Student: What are the target and the starting binder?

Tutor: The target is an anti-anti-sigma factor from a Gammaproteobacteria bacterium: MKANSEERMQVSPSIDFRKDEQGMYIRIRGHFDFNLHSDFKELLKKAKDSSTAKCTIDLGTTEDLDSSALGMLLLLRDAVGGEKSNVAIINSKPEIKAILNMANFEKMFHIS

The binder is an antibody Fv: VH: EVQLVESGGGLVQPGGSLRLSCAASGYNISIYETNWVRQAPGKGLEWMGWIRAFDFRTIYADSVKGRFTFSLDTSKSTAYLQMNSLRAEDTAVYYCARSDIPGDFDYWGQGTLVTVSS VL: DIQMTQSPSSLSASVGDRVTITCKASQNIYKYLAWYQQKPGKAPKALIYSAKSLESGVPYRFSGSGSGTDFTLTISSLQPEDFATYYCQQLYSTPLTFGQGTKVEIK

Predicted structure:
Amino acid sequence: MKANSEERMQVSPSIDFRKDEQGMYIRIRGHFDFNLHSDFKELLKKAKDSSTAKCTIDLGTTEDLDSSALGMLLLLRDAVGGEKSNVAIINSKPEIKAILNMANFEKMFHIS
Amino acid sequence: EVQLVESGGGLVQPGGSLRLSCAASGYNISIYETNWVRQAPGKGLEWMGWIRAFDFRTIYADSVKGRFTFSLDTSKSTAYLQMNSLRAEDTAVYYCARSDIPGDFDYWGQGTLVTVSS
Amino acid sequence: DIQMTQSPSSLSASVGDRVTITCKASQNIYKYLAWYQQKPGKAPKALIYSAKSLESGVPYRFSGSGSGTDFTLTISSLQPEDFATYYCQQLYSTPLTFGQGTKVEIK
Repeated sequence: MKANSEERMQVSPSIDFRKDEQGMYIRIRGHFDFNLHSDFKELLKKAKDSSTAKCTIDLGTTEDLDSSALGMLLLLRDAVGGEKSNVAIINSKPEIKAILNMANFEKMFHIS
Repeated sequence: EVQLVESGGGLVQPGGSLRLSCAASGYNISIYETNWVRQAPGKGLEWMGWIRAFDFRTIYADSVKGRFTFSLDTSKSTAYLQMNSLRAEDTAVYYCARSDIPGDFDYWGQGTLVTVSS
Repeated sequence: DIQMTQSPSSLSASVGDRVTITCKASQNIYKYLAWYQQKPGKAPKALIYSAKSLESGVPYRFSGSGSGTDFTLTISSLQPEDFATYYCQQLYSTPLTFGQGTKVEIK
């Protein structure tokens, strides 16, 4: 009988980043919570250093998120232009999309 | 087993057109970037751009923008490179390679030679 | 565009030697650097991603170091199968530029 231990061995939660002519691509893997705070600060620095037209946040490999993650997403939006920003959140799992909708993120982000 | 296989290279006259294929197997082509890289004889590697299906984005290097078009047929697990208005300086071995952000180009095809000559 | 400059362009070495190849980026690319090996007539093979992380199946004699603008590939004890051309590549910002290559030849 194999327990859940084999299912748990995975890459640590991480933040992926790529900049291109169409903007920034950011992918958040695993548990999106306060444990990513340090990595997210580095992301904010890269976002502020970039000439920003668009930002895409891919949550397709995000297993869950909490209130600190929502705050970090808002900080990212501010870093790339606030109300003048064009920030999309793509590929969210149904549970995560529900959390984003309950937080009224569709008013600030393009969610798909 | 992850594998990429290029085909469609050959001899073509300046001003001509050619379409290359990159057949991918062992992975879901839709969740990776597919890159095109060329290498002129005796020269280094030149990144030409990428296409990715998951957000329908395509980026071209300036040297090929406007003349080359990338496309995907995900049902056939195949990427295509359409080359138009070919020039002598486009003579190279053409590779396709996959990437997973932020990683490297972890798998490459064997390359296909395109020769542009009168 | 971010330019990647490798040093040296070529070197001659003997089996067992420690080999060091450097790569300099024209601007901060953080950790977003990869190293590749290419033998004549073959496609490049990935060695290292994210500056320091070894690709699966790559021998431990290969190592990467650096961040920001200055990066190094080290082969601790050169083997006969390591004679090849090595390329660095930045993956921070498109275009995803390669260095010009470093050819490692048998002495």

Numbering runs sequentially along each chain. The structures and all effects on binding are a model's plausible guesses, not measurements.

Student: Where does the antibody sit?

Tutor: It covers target strand residues D16 to K19, Y25, R27 and R29, the loop from D20 to G23, and helix residues K46 and D49. Heavy-chain E33 forms a salt bridge with target R18, heavy-chain D100 with target R27 and R29, and heavy-chain K65 with target E21. CDR-H2 leans on target Y25, CDR-L3 follows the strand around target K19, and CDR-L1 meets the helix.

Student: What does light-chain Y30T + Y92S do?

Tutor: It is predicted to be very harmful. In the starting design, light-chain Y30 in CDR-L1 rests against target K46 and hydrogen-bonds to D49. Light-chain Y92 in CDR-L3 touches target F17 and pairs backbones with K19. With both rings gone, no reliable placement emerges. The small replacements probably cannot cover those surfaces, though their effects cannot be separated.

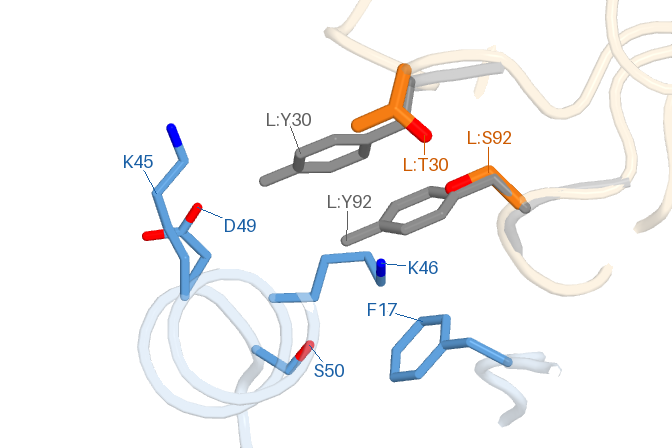
Light-chain Y30T + Y92S overlaid on the earlier pose near target F17, K46 and D49, with old side chains gray, new ones orange and target residues blue. The close-ups each come from a single predicted structure, whose polar contacts are dashed; the text counts only contacts that most of the models share.

Student: How about light-chain T94K + L96D?

Tutor: That ranks far lower than the incumbent, our best design so far. In CDR-L3, T94 makes a backbone hydrogen bond with target K19 and touches D20, while L96 lies against target R18. The new charges look complementary to D20 and R18, yet the pose becomes uncertain. Burying charged groups may cost more than pairing them returns.

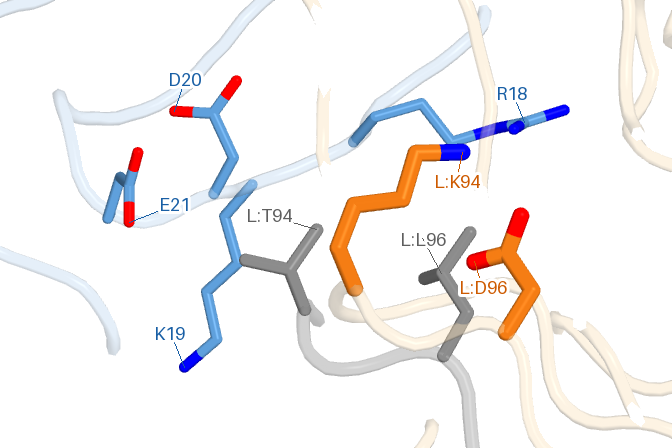
Light-chain T94K + L96D beside target R18, K19 and D20.

Student: And heavy-chain G26E + light-chain T94S?

Tutor: The pair is predicted to be helpful and becomes the incumbent. Heavy-chain position 26, in CDR-H1, has no lasting target contact before or after. Light-chain S94 keeps threonine's backbone bond to target K19 and its contact with D20, so the methyl group seems dispensable. These contacts do not explain the gain or show which mutation supplies it.

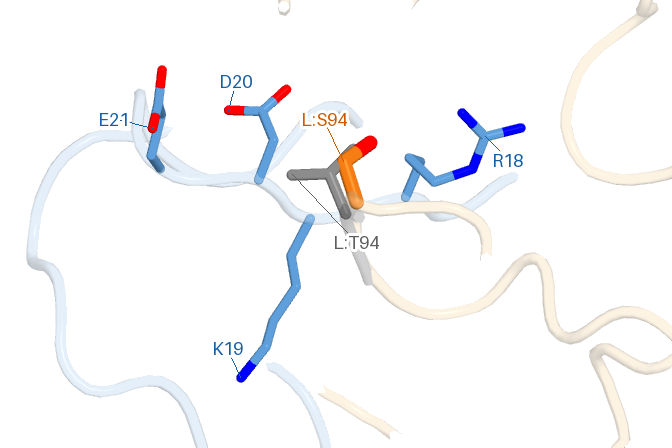
Light-chain T94S beside target K19 and D20.

Student: What happens with heavy-chain F56P?

Tutor: It is predicted to stabilize the complex, so it is carried forward. Neither residue at this CDR-H2 position consistently touches the target. Elsewhere, heavy-chain D104 gains a salt bridge with target K2, and heavy-chain D106 also meets K2. Proline restricts the backbone and may favor a useful loop shape, but that is an inference.

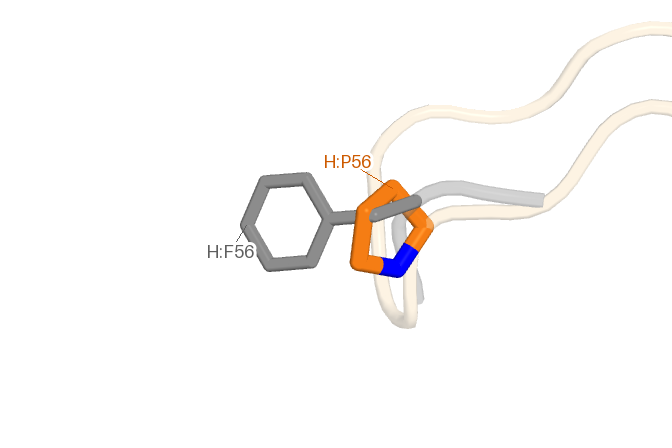
Heavy-chain F56P, with the old binder overlaid on the new pose and no target residue near enough to draw.

Student: What about heavy-chain I101W + light-chain S93E?

Tutor: This step ranks lower. In CDR-H3, I101 touches target D16, F17, R18 and Y25; tryptophan keeps these, reaches R27, and adds backbone bonds to R27 and R29. In CDR-L3, E93 adds a salt bridge to serine's contact with target K19. However, heavy-chain F54 and D55 leave target Y25, F54 loses its backbone bond to target N91, and heavy-chain D62 approaches the like-charged target E21. The local gains seem to come at CDR-H2's expense.

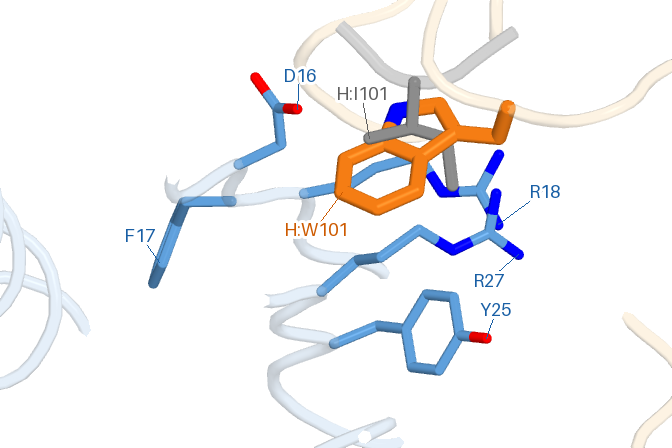
Heavy-chain I101W among target D16, F17, R18, Y25 and R27.

Student: How does heavy-chain E33W fare?

Tutor: It is predicted to destabilize the complex severely. The glutamate in CDR-H1 makes a salt bridge with target R18, and with tryptophan the antibody finds no dependable position. This lone mutation suggests that the arginine needs its acidic partner, that the ring is too bulky, or both.

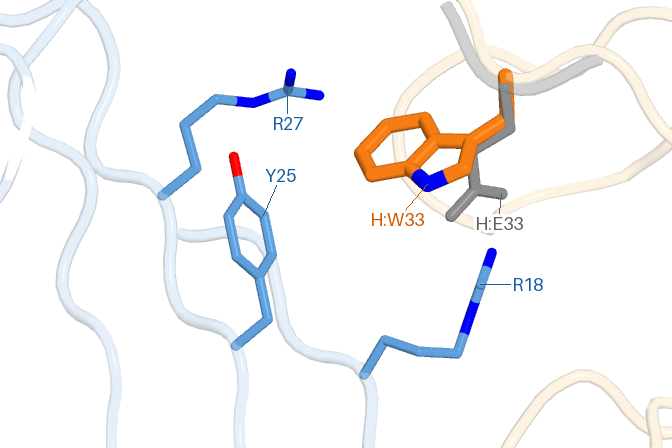
Heavy-chain E33W overlaid on the earlier pose near target R18, Y25 and R27.

Student: And heavy-chain I31T + I101L?

Tutor: That ranks higher and takes over as the incumbent. Position 31 in CDR-H1 only grazes target R27 with either residue. L101 keeps isoleucine's contacts with target D16, R18 and Y25 but drops F17. Leucine's different branching may fit this patch better, though threonine could equally be responsible. The contacts with target K2 also disappear, so they seem inessential.

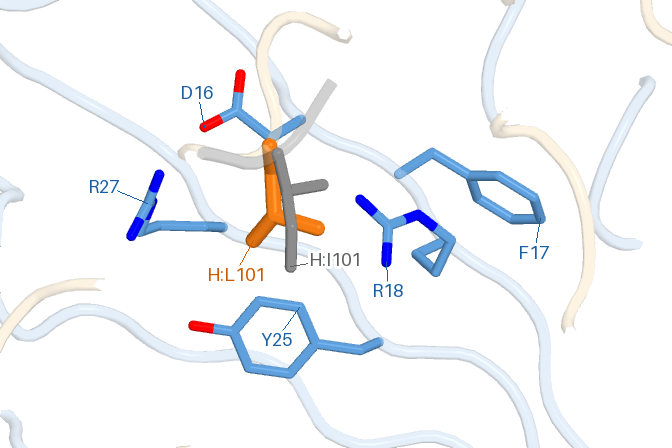
Heavy-chain I101L among target D16, F17, R18, Y25 and R27.

Student: What does heavy-chain Y107F do?

Tutor: It is predicted to be harmless, with no clear gain, so the incumbent stays. Neither ring at this CDR-H3 position holds a target contact, and the hydroxyl appears to matter little.

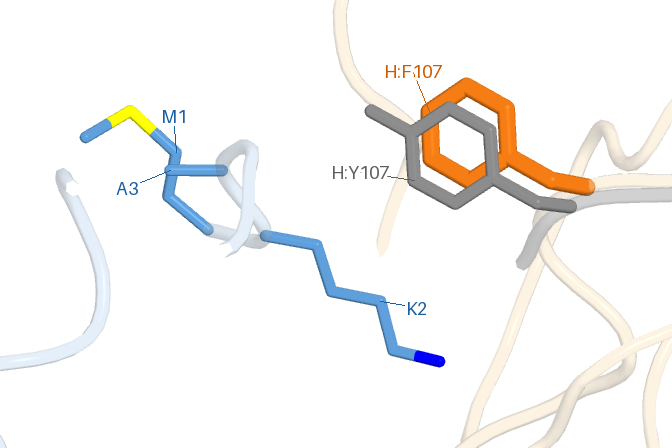
Heavy-chain Y107F near target M1, K2 and A3.

Student: How about light-chain Y30T + Y49L?

Tutor: The pair ranks much lower. Y30 is again taken from target K46 and D49, while framework Y49 has no regular target contact to lose. No trustworthy pose remains. Y30T is common to both steps that shrink this tyrosine and lose the pose, which makes it a suspect, but it never appears alone.

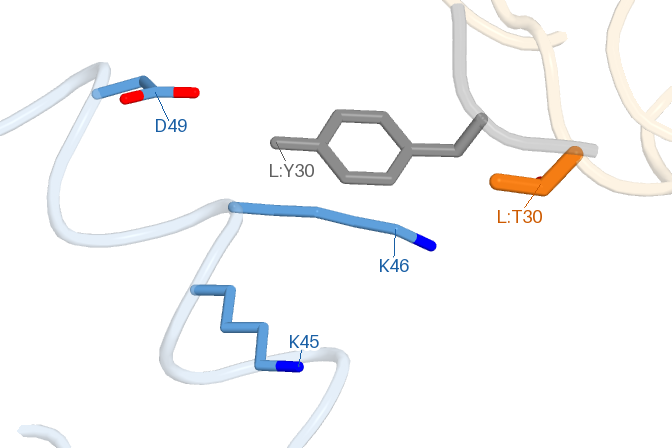
Light-chain Y30T beside target K45, K46 and D49.

Student: And heavy-chain Y107V + light-chain Y30Q?

Tutor: This is predicted to be strongly harmful. Light-chain Q30 still touches target K46 and hydrogen-bonds to it, but tyrosine's bond to D49 is gone. Heavy-chain F54 trades its bond to target N91 for contact with I90, and heavy-chain D55 leaves target Y25. Glutamine may be a poor substitute for the ring. Heavy-chain V107, like the tyrosine it replaces, makes no persistent target contact, but could disturb the antibody internally.

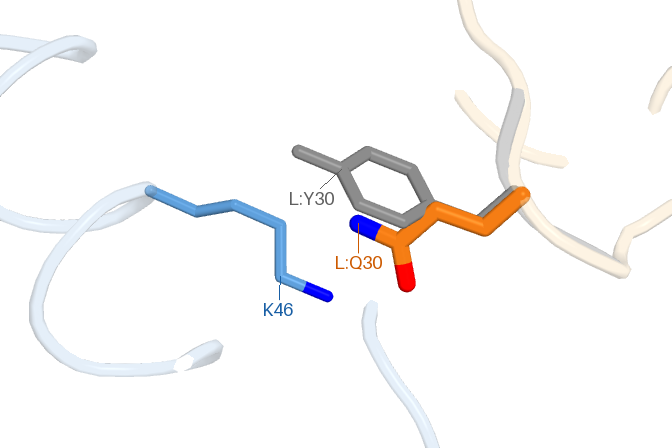
Light-chain Y30Q beside target K46, with the old binder overlaid on the new pose.

Student: What happens with heavy-chain L101K + light-chain Y49W?

Tutor: It ranks far below the incumbent. Of leucine's target partners D16, R18 and Y25, lysine retains only Y25. A positive charge probably sits poorly among the target's arginines. Light-chain position 49 stays off the target, though tryptophan may contribute indirectly. Heavy-chain D55 loses target Y25, and a new salt bridge from light-chain E55 to target R8 does not compensate.

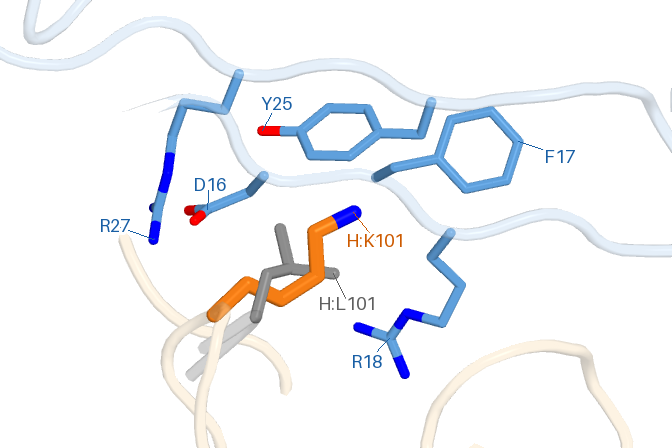
Heavy-chain L101K among target D16, R18, Y25 and R27.

Student: What about heavy-chain E33Y + P102Y?

Tutor: Together they are predicted to destabilize the complex greatly. E33 had the salt bridge to target R18, and P102 in CDR-H3 lay against target D16; now the placement is unresolved. The result agrees with E33W in suggesting that an aromatic cannot replace this acid, although losing proline may also alter the loop.

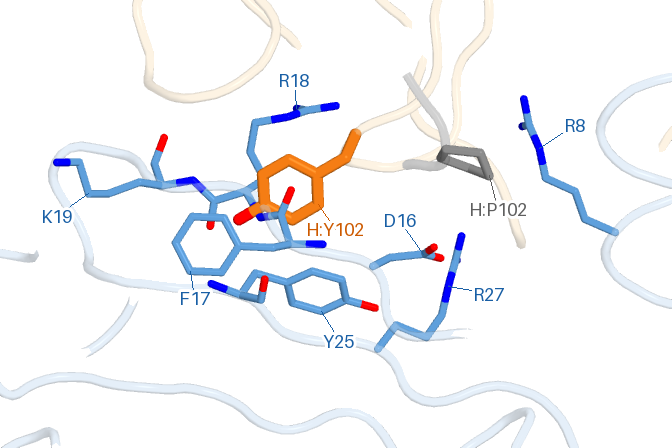
Heavy-chain P102Y overlaid on the earlier pose near target D16, F17 and R18.

Student: And heavy-chain D106Y?

Tutor: It ranks about level, and the incumbent is retained. In this design, neither aspartate nor tyrosine at that CDR-H3 position keeps hold of the target, which may explain why such different chemistry is tolerated.

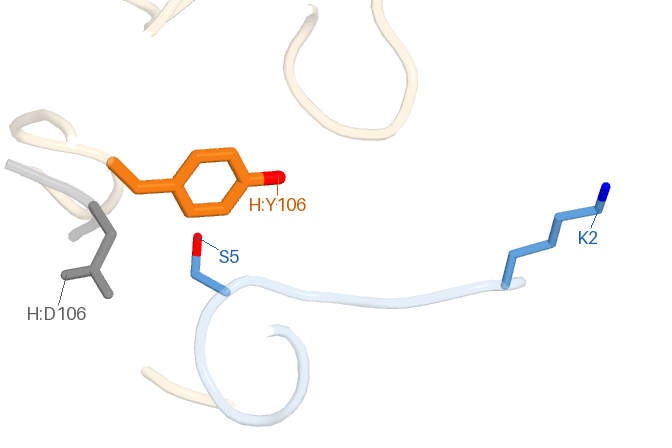
Heavy-chain D106Y near target K2 and S5.

Student: How does light-chain L96Y fare?

Tutor: It is predicted to be very harmful. Tyrosine keeps leucine's contact with target R18 and adds a hydrogen bond to the K19 backbone. Other contacts appear, including a salt bridge from light-chain K31 to target D16. But heavy-chain D100 loses its salt bridge to target R29, and CDR-H2 loses the F54 bond to target N91 and the D55 contact with target Y25. The larger ring probably shifts the whole fit.

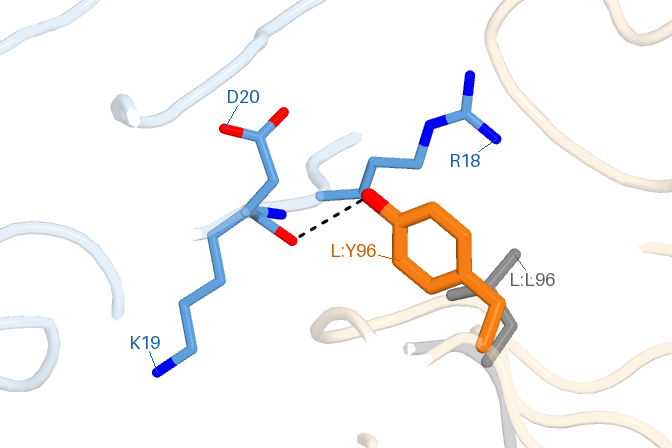
Light-chain L96Y beside target R18, K19 and D20.

Student: What about heavy-chain R52A + light-chain S93R?

Tutor: That ranks much lower. Heavy-chain R52 in CDR-H2 rests on target Y25, despite lying near the like-charged R18, and light-chain S93 touches target K19. The variant has no convincing pose. Alanine would relieve repulsion but give up the Y25 contact, while the new arginine could repel K19. Either might be responsible.

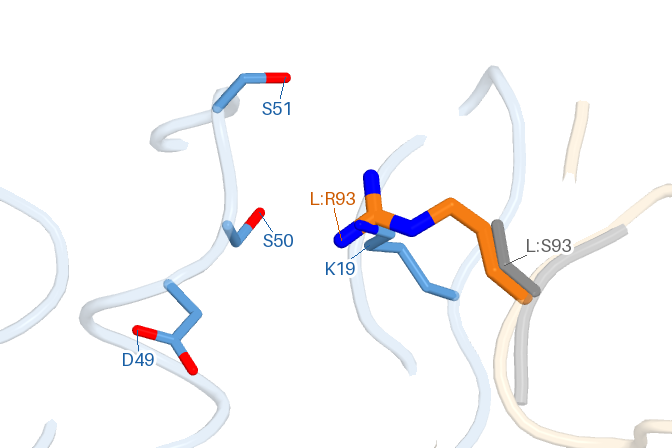
Light-chain S93R overlaid on the earlier pose near target K19 and D49.

Student: And heavy-chain R98F?

Tutor: It is predicted to be harmful, so it is dropped. Neither residue has a sustained target contact, leaving the loss unexplained at the interface. Arginine at the base of CDR-H3 often supports the loop, and may do so here.

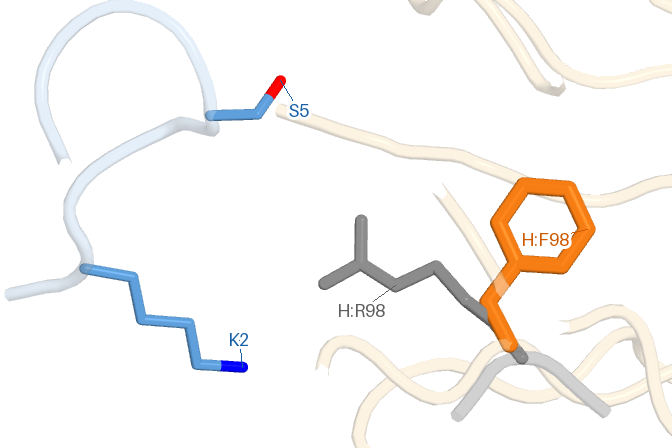
Heavy-chain R98F near target K2 and S5.

Student: Which design comes out best?

Tutor: The one carrying heavy-chain G26E + I31T + F56P + I101L and light-chain T94S. It ranks far higher than the start and has a confidently predicted interface: VH: EVQLVESGGGLVQPGGSLRLSCAASEYNISTYETNWVRQAPGKGLEWMGWIRAFDPRTIYADSVKGRFTFSLDTSKSTAYLQMNSLRAEDTAVYYCARSDLPGDFDYWGQGTLVTVSS VL: DIQMTQSPSSLSASVGDRVTITCKASQNIYKYLAWYQQKPGKAPKALIYSAKSLESGVPYRFSGSGSGTDFTLTISSLQPEDFATYYCQQLYSSPLTFGQGTKVEIK

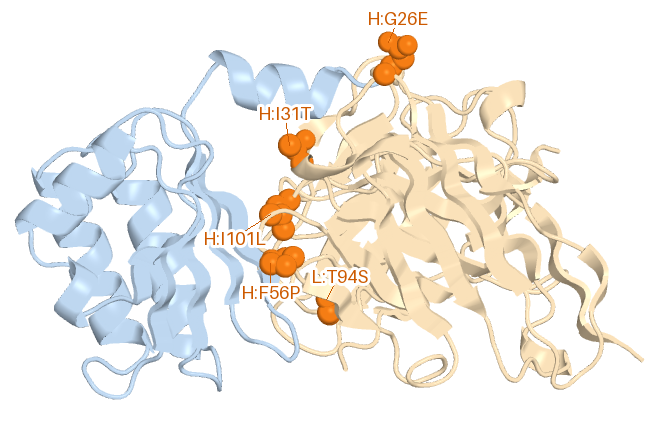
The whole final complex, with the target pale blue, the binder pale orange and side chains that differ from the start as orange spheres.

Student: So what does this target want from a binder?

Tutor: The predictions favor acids facing its arginines: heavy-chain E33 for target R18, and heavy-chain D100 for target R27 and R29. Around target R18, they favor moderate aliphatic side chains, with leucine at heavy-chain 101 and light-chain 96.

They also favor keeping light-chain Y30 and Y92 against target K46, D49 and F17, and a small polar residue at light-chain 94, where CDR-L3 pairs backbones with target K19. The best design holds heavy-chain R52, F54 and D55 against target Y25, with proline at heavy-chain 56 nearby. Heavy-chain 106 tolerates tyrosine and 107 phenylalanine, without predicted benefit.

The predictions argue against aromatics at heavy-chain 33 or light-chain 96 and against replacing heavy-chain R98 with phenylalanine. Less certainly, since these mutations come in pairs, they discourage tryptophan or lysine at heavy-chain 101 and charges at light-chain 93, 94 or 96. An extra hydrogen bond or salt bridge is not favored when it comes with lost contacts elsewhere.